# Variants of a nanobody against a DUF1236 domain protein

The starting design is a nanobody (VHH) that sits against a DUF1236 domain-containing protein from Methylobacteriaceae, using its three CDR loops and part of its framework. All structures and binding effects described here are computed, and none is measured.

Target sequence: MGRLDTRQRTEFRSSITRLGVSPLRDVAFGLAVGTAIPRSVSLHRLPPAIVEIVPEYEGYDFILVRDDIVIIDPDTYEIVDVIPA

Starting design: QVQLQESGGGLVQAGGSLRLSCAASGSSVSDYTVGWYRQAPGKEREFVAAILAHGETNYRDSVKGRFTISRDNAKNTVYLQMNSLKPEDTAVYYCAARPPRRRPGGKYWGQGTQVTVSS

Folding the sequences together gives this model.
Amino acid sequence: MGRLDTRQRTEFRSSITRLGVSPLRDVAFGLAVGTAIPRSVSLHRLPPAIVEIVPEYEGYDFILVRDDIVIIDPDTYEIVDVIPA
Amino acid sequence: QVQLQESGGGLVQAGGSLRLSCAASGSSVSDYTVGWYRQAPGKEREFVAAILAHGETNYRDSVKGRFTISRDNAKNTVYLQMNSLKPEDTAVYYCAARPPRRRPGGKYWGQGTQVTVSS
């Protein structure tokens, strides 16, 4: 639905990369949309530039799992989107 | 779109119980992640509990073991059973429904129901 074009995807990943967030590597949960992740996982705020590109992500957090950006609802800890490498 | 109506709030003494209902219309409640949120005067709205579309549940740590969220698809209703209530649970409780990823948009909110726990 809100699929990014190539330029937007590059801007998205660049904004995330500039944050210097350490990726998770060996997680015990699947990366499917709708999966609840453990509340022990530390979440990171999406930068405002991302909300300008994808307004649907306003209010969500993210984690990095290897090279995938995983968008998380910070209230429910549900995966709401996965942006693969 | 879904419309949500909360009910079941009221005044209860500490240690008591209440069951809140979130009746949905316009869409099946099972298509949404449905959550309960609460807001006390002068405070930010905070998450309490959610039931995901596929049935998995999640709770704020401070209510785990005391509150239980459930869903009755036949009645198109989500419930919050609140046991061992404390004065700090006093708030307006709202239910909210978030559509799955493939339908973009924010949450749909109910009007809220007051819960007051006296000491």
């Amino acid at each position: 639905m809100g699929r990014l074009d190539t330029r937007q995807r590059t801007e998205f990943r660049s904004s995330i990369t500039r944050l210097g967030v350490s990726p998770l590597r060996d997680v015990a949960f699947g990366l499917a949309v709708g999966t609840a992740i453990p509340r022990s996982v530390s979440l990171h705020r999406l930068p405002p530039a991302i909300v300008e590109i994808v307004p649907e992500y306003e209010g969500y957090d993210f984690i990095l799992v290897r090279d995938d950006i995983v968008i998380i609802d910070p209230d429910t800890y549900e995966i709401v989107d996965v942006i693969p490498a | 779109q879904v419309q949500l109506q909360e009910s079941g709030g009221g005044l209860v003494q500490a240690g008591g119980s209440l069951r809140l209902s979130c009746a949905a219309s316009g869409s099946s409640v099972s298509d949404y992640t449905v959550g309960w949120y609460r807001q006390a005067p002068g405070k930010e709205r905070e998450f309490v509990a959610a039931i995901l579309a596929h049935g998995e549940t999640n709770y704020r740590d401070s209510v785990k073991g005391r509150f239980t969220i459930s869903r009755d698809n036949a009645k198109n209703t989500v419930y919050l059973q609140m046991n061992s209530l404390k004065p700090e649970d006093t708030a307006v409780y709202y239910c909210a429904a978030r559509p799955p990823r493939r339908r973009p948009g924010g949450k749909y909110w109910g009007q809220g129901t007051q819960v007051t726990v006296s000491s």

Residues are numbered sequentially along each chain, without an antibody numbering scheme.

The nanobody covers an acidic stretch of the target that includes Asp73, Asp75 and Glu78. From CDR3, Arg98 forms salt bridges with target Asp73 and Glu78, Lys107 pairs with Asp75, and Arg101 reaches target Val33 and Asp81. Thr33 in CDR1 hydrogen-bonds to Glu78, and framework Tyr37 to Asp75. Binder Phe47 and Ala50 rest against target Thr76, while CDR2 also runs past target Gly34, Ala36 and Arg39.

## The CDR loops around target Glu78

The first design makes two edits in CDR3, Arg103Pro and Pro104Gly, and its predicted affinity is higher than that of the start. Arg103 has no lasting contact, whereas Pro103 lies against target Asp81. Position 104 only grazes the target helix around Glu56 in either form, and binder Arg101 loses its contact with target Val33. Moving the rigid proline and following it with a flexible glycine may let the loop turn more comfortably, though neither edit can be credited separately. This design becomes the current lead.

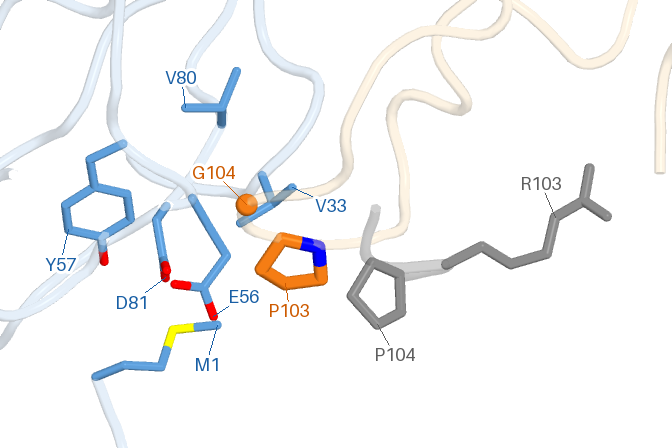
Arg103Pro and Pro104Gly near target Glu56, Tyr57 and Asp81, with the old binder laid onto the new pose, old side chains in gray, new ones in orange and target residues in blue. Dashes in these pictures mark polar contacts in a single prediction; the text goes by what most predictions agree on, which may be fewer bonds.

Thr33Arg in CDR1, with Pro100Asn in CDR3, scores far below the current lead. Binder Thr33 fits against target Glu78 and hydrogen-bonds to it, while Pro100 skims target Val33, Gly34 and Glu78. The variant cannot be placed reliably on the target, so its contacts are unknown. Arginine might look attractive beside an acid, but it may be too long for a space that suits threonine. Losing the proline could also loosen CDR3.

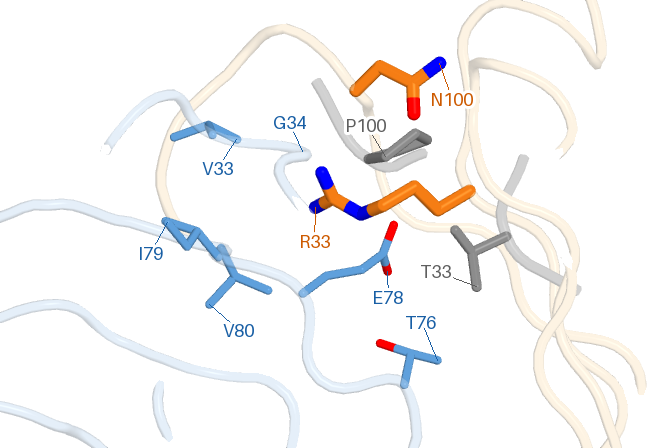
Thr33Arg and Pro100Asn with target Val33, Gly34, Thr76 and Glu78.

Combining Leu52Ala in CDR2 with Lys107Tyr in CDR3 gives a design expected to be a much weaker binder. Leu52 presses against target Glu78, while Lys107 holds no stable contact in the current lead. No trustworthy arrangement emerges for the variant. Trimming leucine to a methyl group plausibly leaves a gap, although the new tyrosine may share the blame.

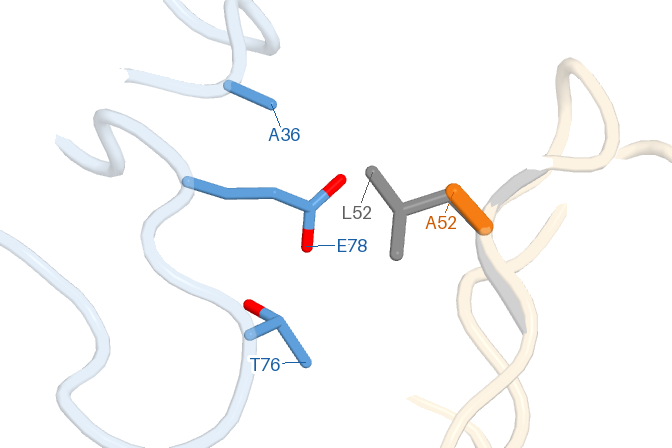
Leu52Ala, laid onto the earlier design's pose, beside target Ala36, Thr76 and Glu78.

With His54Asn alone, in CDR2, predicted affinity increases. The histidine has no settled partner, and the smaller asparagine lightly brushes target Gly34 and Thr35. Elsewhere, binder Arg101 regains target Val33 and Pro103 leaves target Asp81. A compact polar side chain may suit the edge of this strand, but such faint contacts do not fully explain the gain. Asn54 joins Pro103 and Gly104 in the current lead.

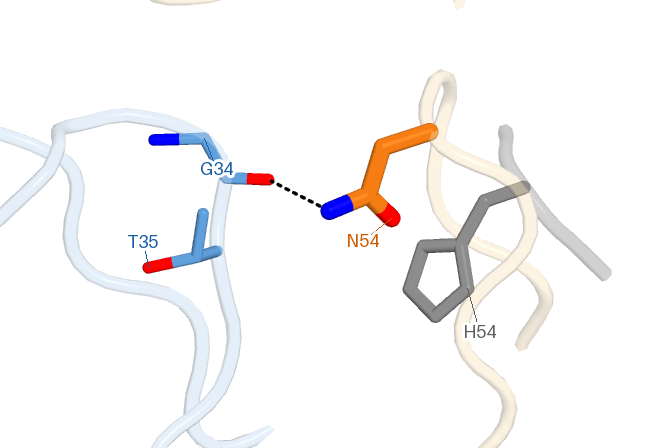
His54Asn next to target Gly34 and Thr35.

The next design carries Tyr59Asp in CDR2 and Arg98Met in CDR3, and it is far inferior by the score. In the current lead, the backbone of Tyr59 hydrogen-bonds to target Arg39, and Arg98 bridges target Asp73 and Glu78. The variant's position is too uncertain to interpret. Methionine keeps much of arginine's length but has no charge to offer the two acids. That is a likely cause, although the edits are not separated.

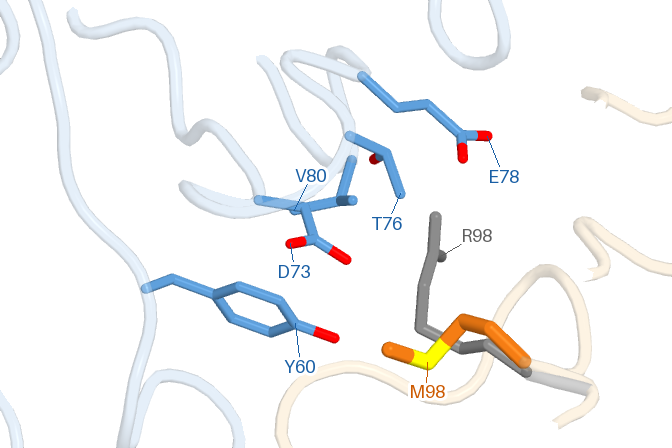
Arg98Met, laid onto the earlier design's pose, among target Tyr60, Asp73, Thr76, Glu78 and Val80.

Thr33Asn in CDR1 and Asn58Tyr in CDR2 together make predicted affinity decrease sharply. Thr33 normally bonds to target Glu78, and Asn58 bonds to both target Arg39 and the backbone of Thr76. The edited nanobody finds no dependable placement. Both replacements can form hydrogen bonds, but these bonds depend on distance and angle, so either change of shape could spoil the fit.

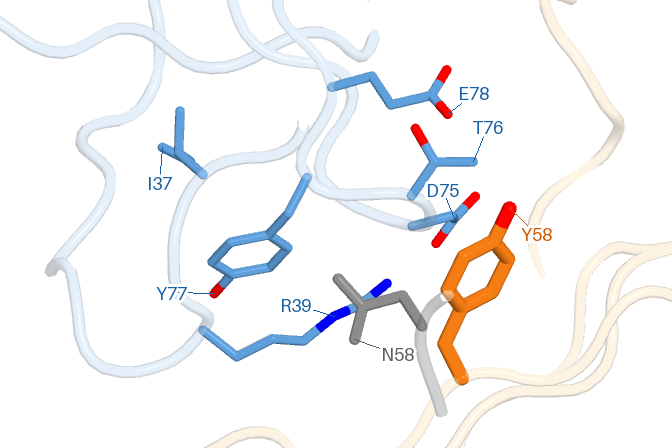
Asn58Tyr with target Ile37, Arg39, Thr76 and Tyr77.

## CDR3 and CDR2 along target Val33 to Arg39

Ser28Thr in CDR1, paired with Arg101Gly in CDR3, scores about level with the current lead. Position 28 makes no sustained contact with either side chain. Arg101 leans on target Val33, while Gly101 only skirts Val33, Gly34, Glu78 and Val80. The arginine's contact therefore seems to be worth little, and neither edit is kept.

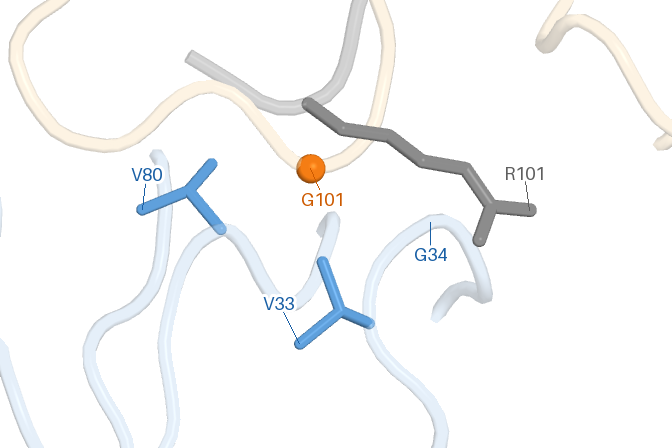
Arg101Gly near target Val33, Gly34 and Val80.

Arg101Met leaves predicted affinity essentially unchanged. The contact with target Val33 disappears, and methionine finds no steady replacement. A hydrophobic side chain helps only if it has a surface to cover, and here it apparently has none. The current lead stands.

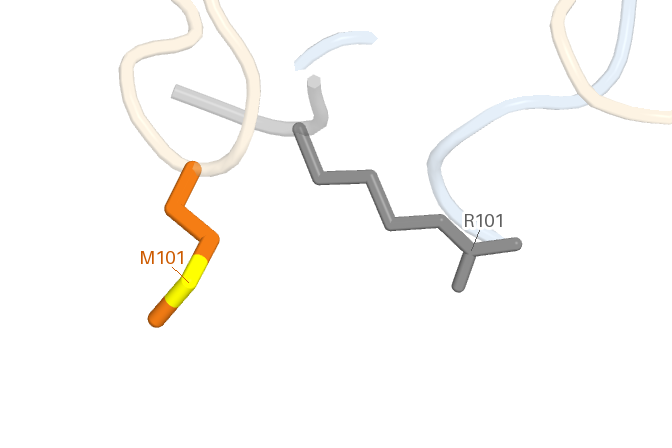
Arg101Met, with the old binder laid onto the new pose and no target residue close enough to draw.

A design with Glu56Gly in CDR2 and Pro103Gly in CDR3 is expected to be a far weaker binder. In the current lead, binder Glu56 hydrogen-bonds to the backbone of target Ala36. Pro103 sits against target Tyr57, and its backbone bonds to target Tyr60. The variant yields no credible complex. The glycines remove both side chains and add flexibility, so either edit could be costly.

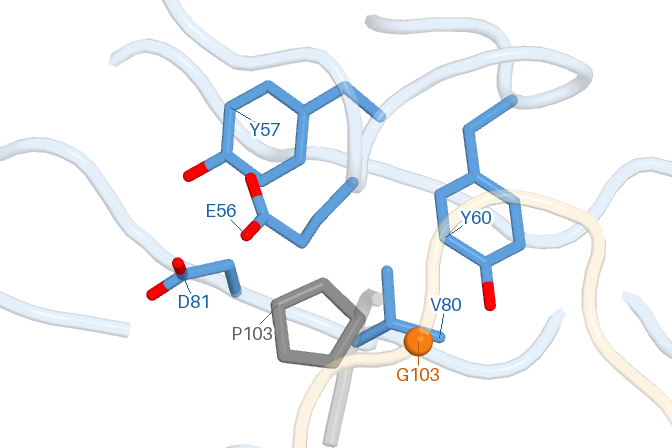
Pro103Gly beside target Glu56, Tyr57, Tyr60, Val80 and Asp81.

When Asn54Gly and Glu56Asp are made together in CDR2, predicted affinity is lower. Gly54 gives up the light touch on target Gly34 and Thr35, and Asp56 merely grazes target Ala36 where glutamate makes a hydrogen bond. Binder Leu52 also loses target Thr35, and Arg101 loses target Val33. Aspartate keeps the charge but is one carbon shorter, which suggests a problem of reach, though the glycine may contribute.

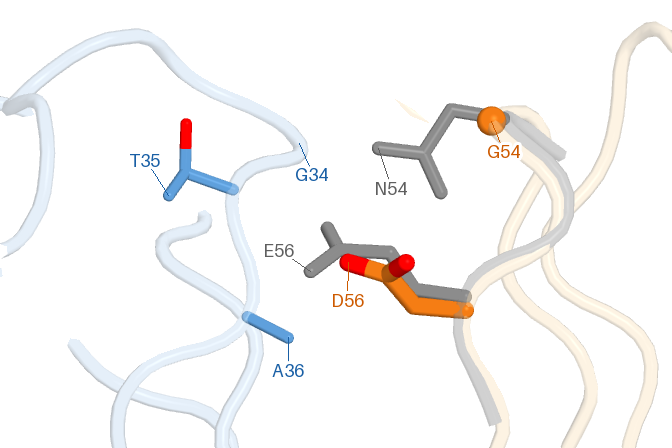
Glu56Asp and Asn54Gly along target Gly34, Thr35 and Ala36.

Tyr59Glu, in CDR2, is neither superior nor inferior by the score. The backbone hydrogen bond to target Arg39 fades to a slight contact, while binder Pro103 picks up target Asp81. The tyrosine ring appears dispensable, but the edit is not carried forward. Tolerance of an acid here also points toward Arg98Met as the more damaging partner of Tyr59Asp earlier, without proving it.

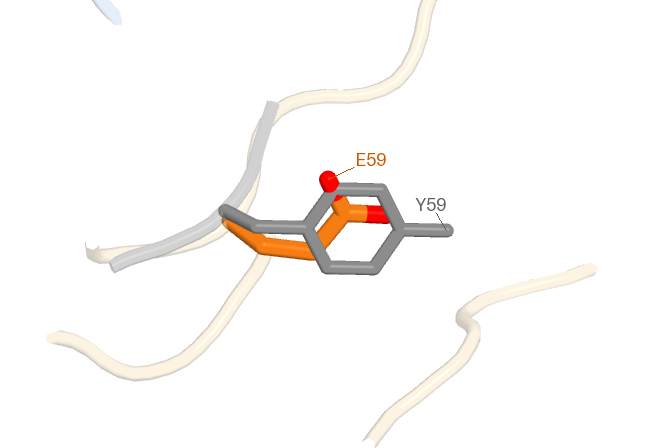
Tyr59Glu, with no target residue near enough to be shown.

Arg101Gly on its own gives about the same predicted affinity as the current lead. Close contact with target Val33 dwindles to a graze. This agrees with the methionine result, as the arginine side chain seems to add little in this version of the loop. The current lead is unchanged.

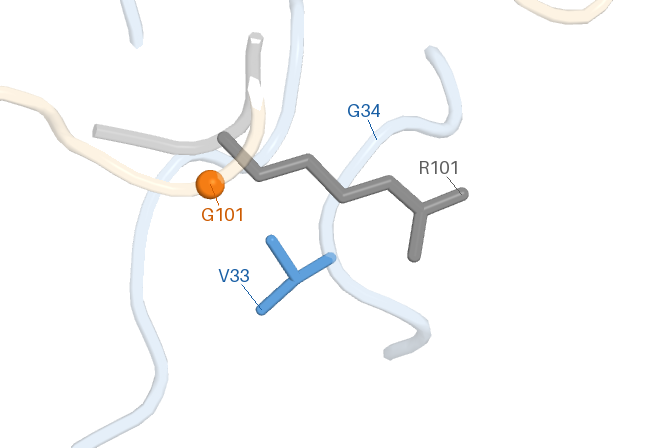
Arg101Gly with target Val33 and Gly34.

The single CDR2 edit Glu56Tyr scores far below the current lead. The hydrogen bond to the backbone of target Ala36 is lost, the tyrosine hardly meets that residue, and binder Leu52 comes away from target Thr35. Taken with the aspartate and glycine designs, this suggests that the site needs a hydrogen-bond acceptor at glutamate's reach, which a bulky ring cannot position in the same way.

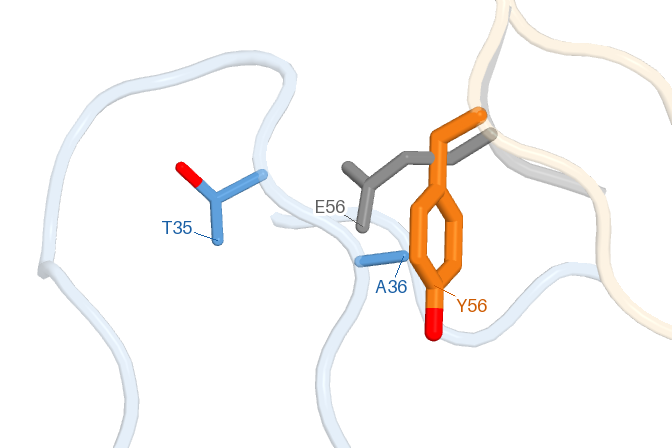
Glu56Tyr beside target Thr35 and Ala36.

Glu56Tyr combined with Arg98Gln in CDR3 also has far lower predicted affinity than the current lead. The original residues supply the bond to target Ala36 and the salt bridges to target Asp73 and Glu78, and the variant has no well-defined binding position. Neutral glutamine cannot form salt bridges. However, Glu56Tyr is very damaging alone, so the cost of Arg98Gln cannot be read from this design.

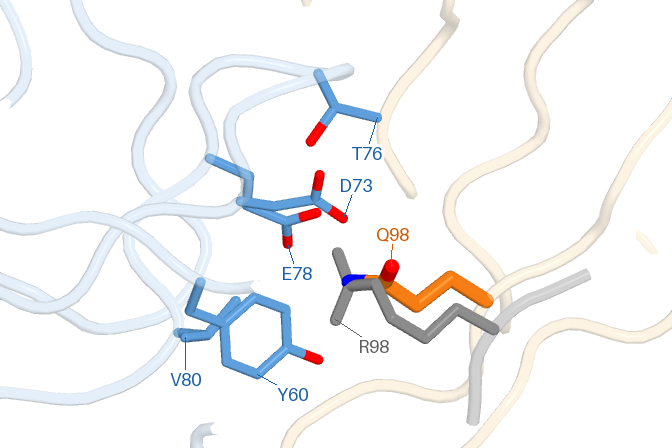
Arg98Gln among target Tyr60, Asp73, Thr76, Glu78 and Val80.

## CDR3 and the acidic patch

Arg101Gly and Gly105Pro, both in CDR3, give a design expected to be a stronger binder. In place of arginine's contact with target Val33, the backbone of Gly101 now hydrogen-bonds to target Glu78. Gly105 lightly touches target Tyr60, whereas Pro105 has no regular contact. Since Arg101Gly alone makes little difference, the proline probably acts indirectly, shaping the loop so that Gly101 can approach the acid. Both edits enter the current lead.

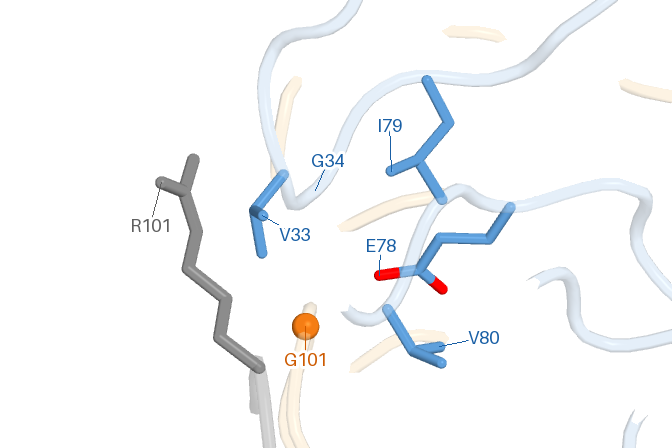
Arg101Gly near target Val33, Gly34, Glu78, Ile79 and Val80.

Gly101Arg restores the arginine while keeping Pro105, and predicted affinity decreases. The backbone bond to target Glu78 gives way to a faint contact with target Val33, and the nanobody shifts. Binder Thr33, Asn58 and Arg98 gain contacts with target Glu78, Arg39 and Val80, respectively, but framework Tyr37 loses its hold on Asp75 and Phe47 leaves Thr76. Glycine at 101 thus appears to matter once Pro105 is present, perhaps because the stiffer loop cannot accommodate arginine in the same position. Gly101 stays.

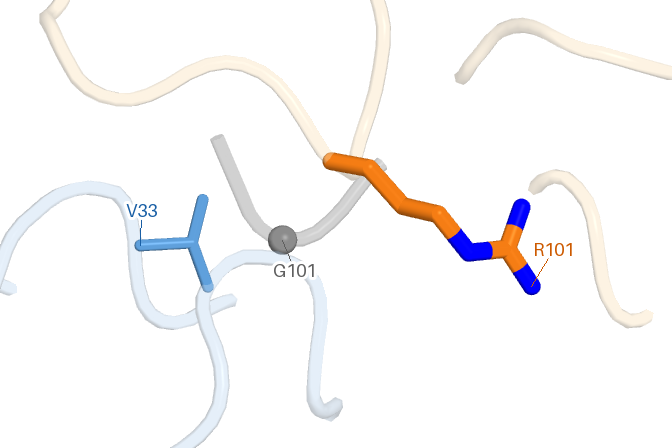
Gly101Arg beside target Val33, with the old binder laid onto the new pose.

Ala53Val in CDR2, together with Lys107Arg in CDR3, is inferior by the score. Neither alanine nor valine at 53 engages the target consistently. Lys107 also lacks a steady partner, while Arg107 forms salt bridges with target Asp73 and Asp75. These contacts do not explain the loss. Valine might strain CDR2, or the new arginine might compete with binder Arg98 for Asp73, and neither edit is kept.

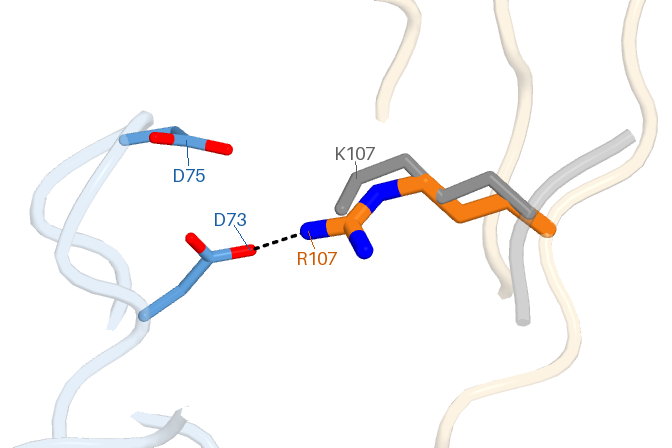
Lys107Arg with target Asp73 and Asp75.

## The interface as a whole

The best design overall carries His54Asn, Arg101Gly, Arg103Pro, Pro104Gly and Gly105Pro. It scores far above the start, and its interface is predicted with moderate confidence.

Final design: QVQLQESGGGLVQAGGSLRLSCAASGSSVSDYTVGWYRQAPGKEREFVAAILANGETNYRDSVKGRFTISRDNAKNTVYLQMNSLKPEDTAVYYCAARPPGRPGPGKYWGQGTQVTVSS

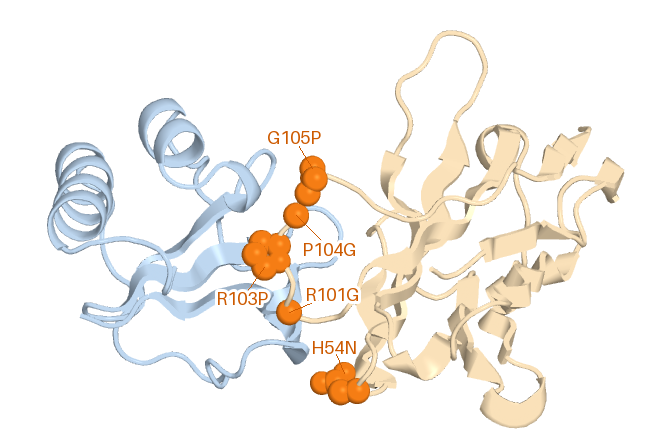
The whole final complex, with the target in pale blue, the binder in pale orange and side chains that differ from the start as orange spheres.

The predictions favor a binder that meets the target's acidic patch with well-placed partners. These are a positive Arg98 for Asp73 and Glu78, the small hydroxyl side chain of Thr33 for Glu78, and Tyr37 for Asp75. Around them, hydrophobic Phe47, Ala50 and Leu52 cover target Thr76 and the neighbouring surface. In CDR2 the predictions favor a compact Asn54, a glutamate at 56 that reaches the backbone of target Ala36, and Asn58 bonded to the backbone of target Thr76. Support for binder positions 33, 52, 58 and 98 comes from paired edits, and that for 37, 47 and 50 from contacts alone.

In CDR3, loop shape seems to count for more than extra charge. The favored loop pairs Gly101 with Pro105, nestles Pro103 against target Glu56, Tyr57, Tyr60 and Val80, and lets Gly104 bond backbone to backbone with target Glu56. Binder positions 28 and 59 look more tolerant. The predictions argue against tyrosine at 56 and against arginine at 101 alongside Pro105. Less directly, they discourage neutralizing Arg98, enlarging residues 33 or 58, shortening residues 52 or 56, and assuming that another salt bridge to the acidic patch will help.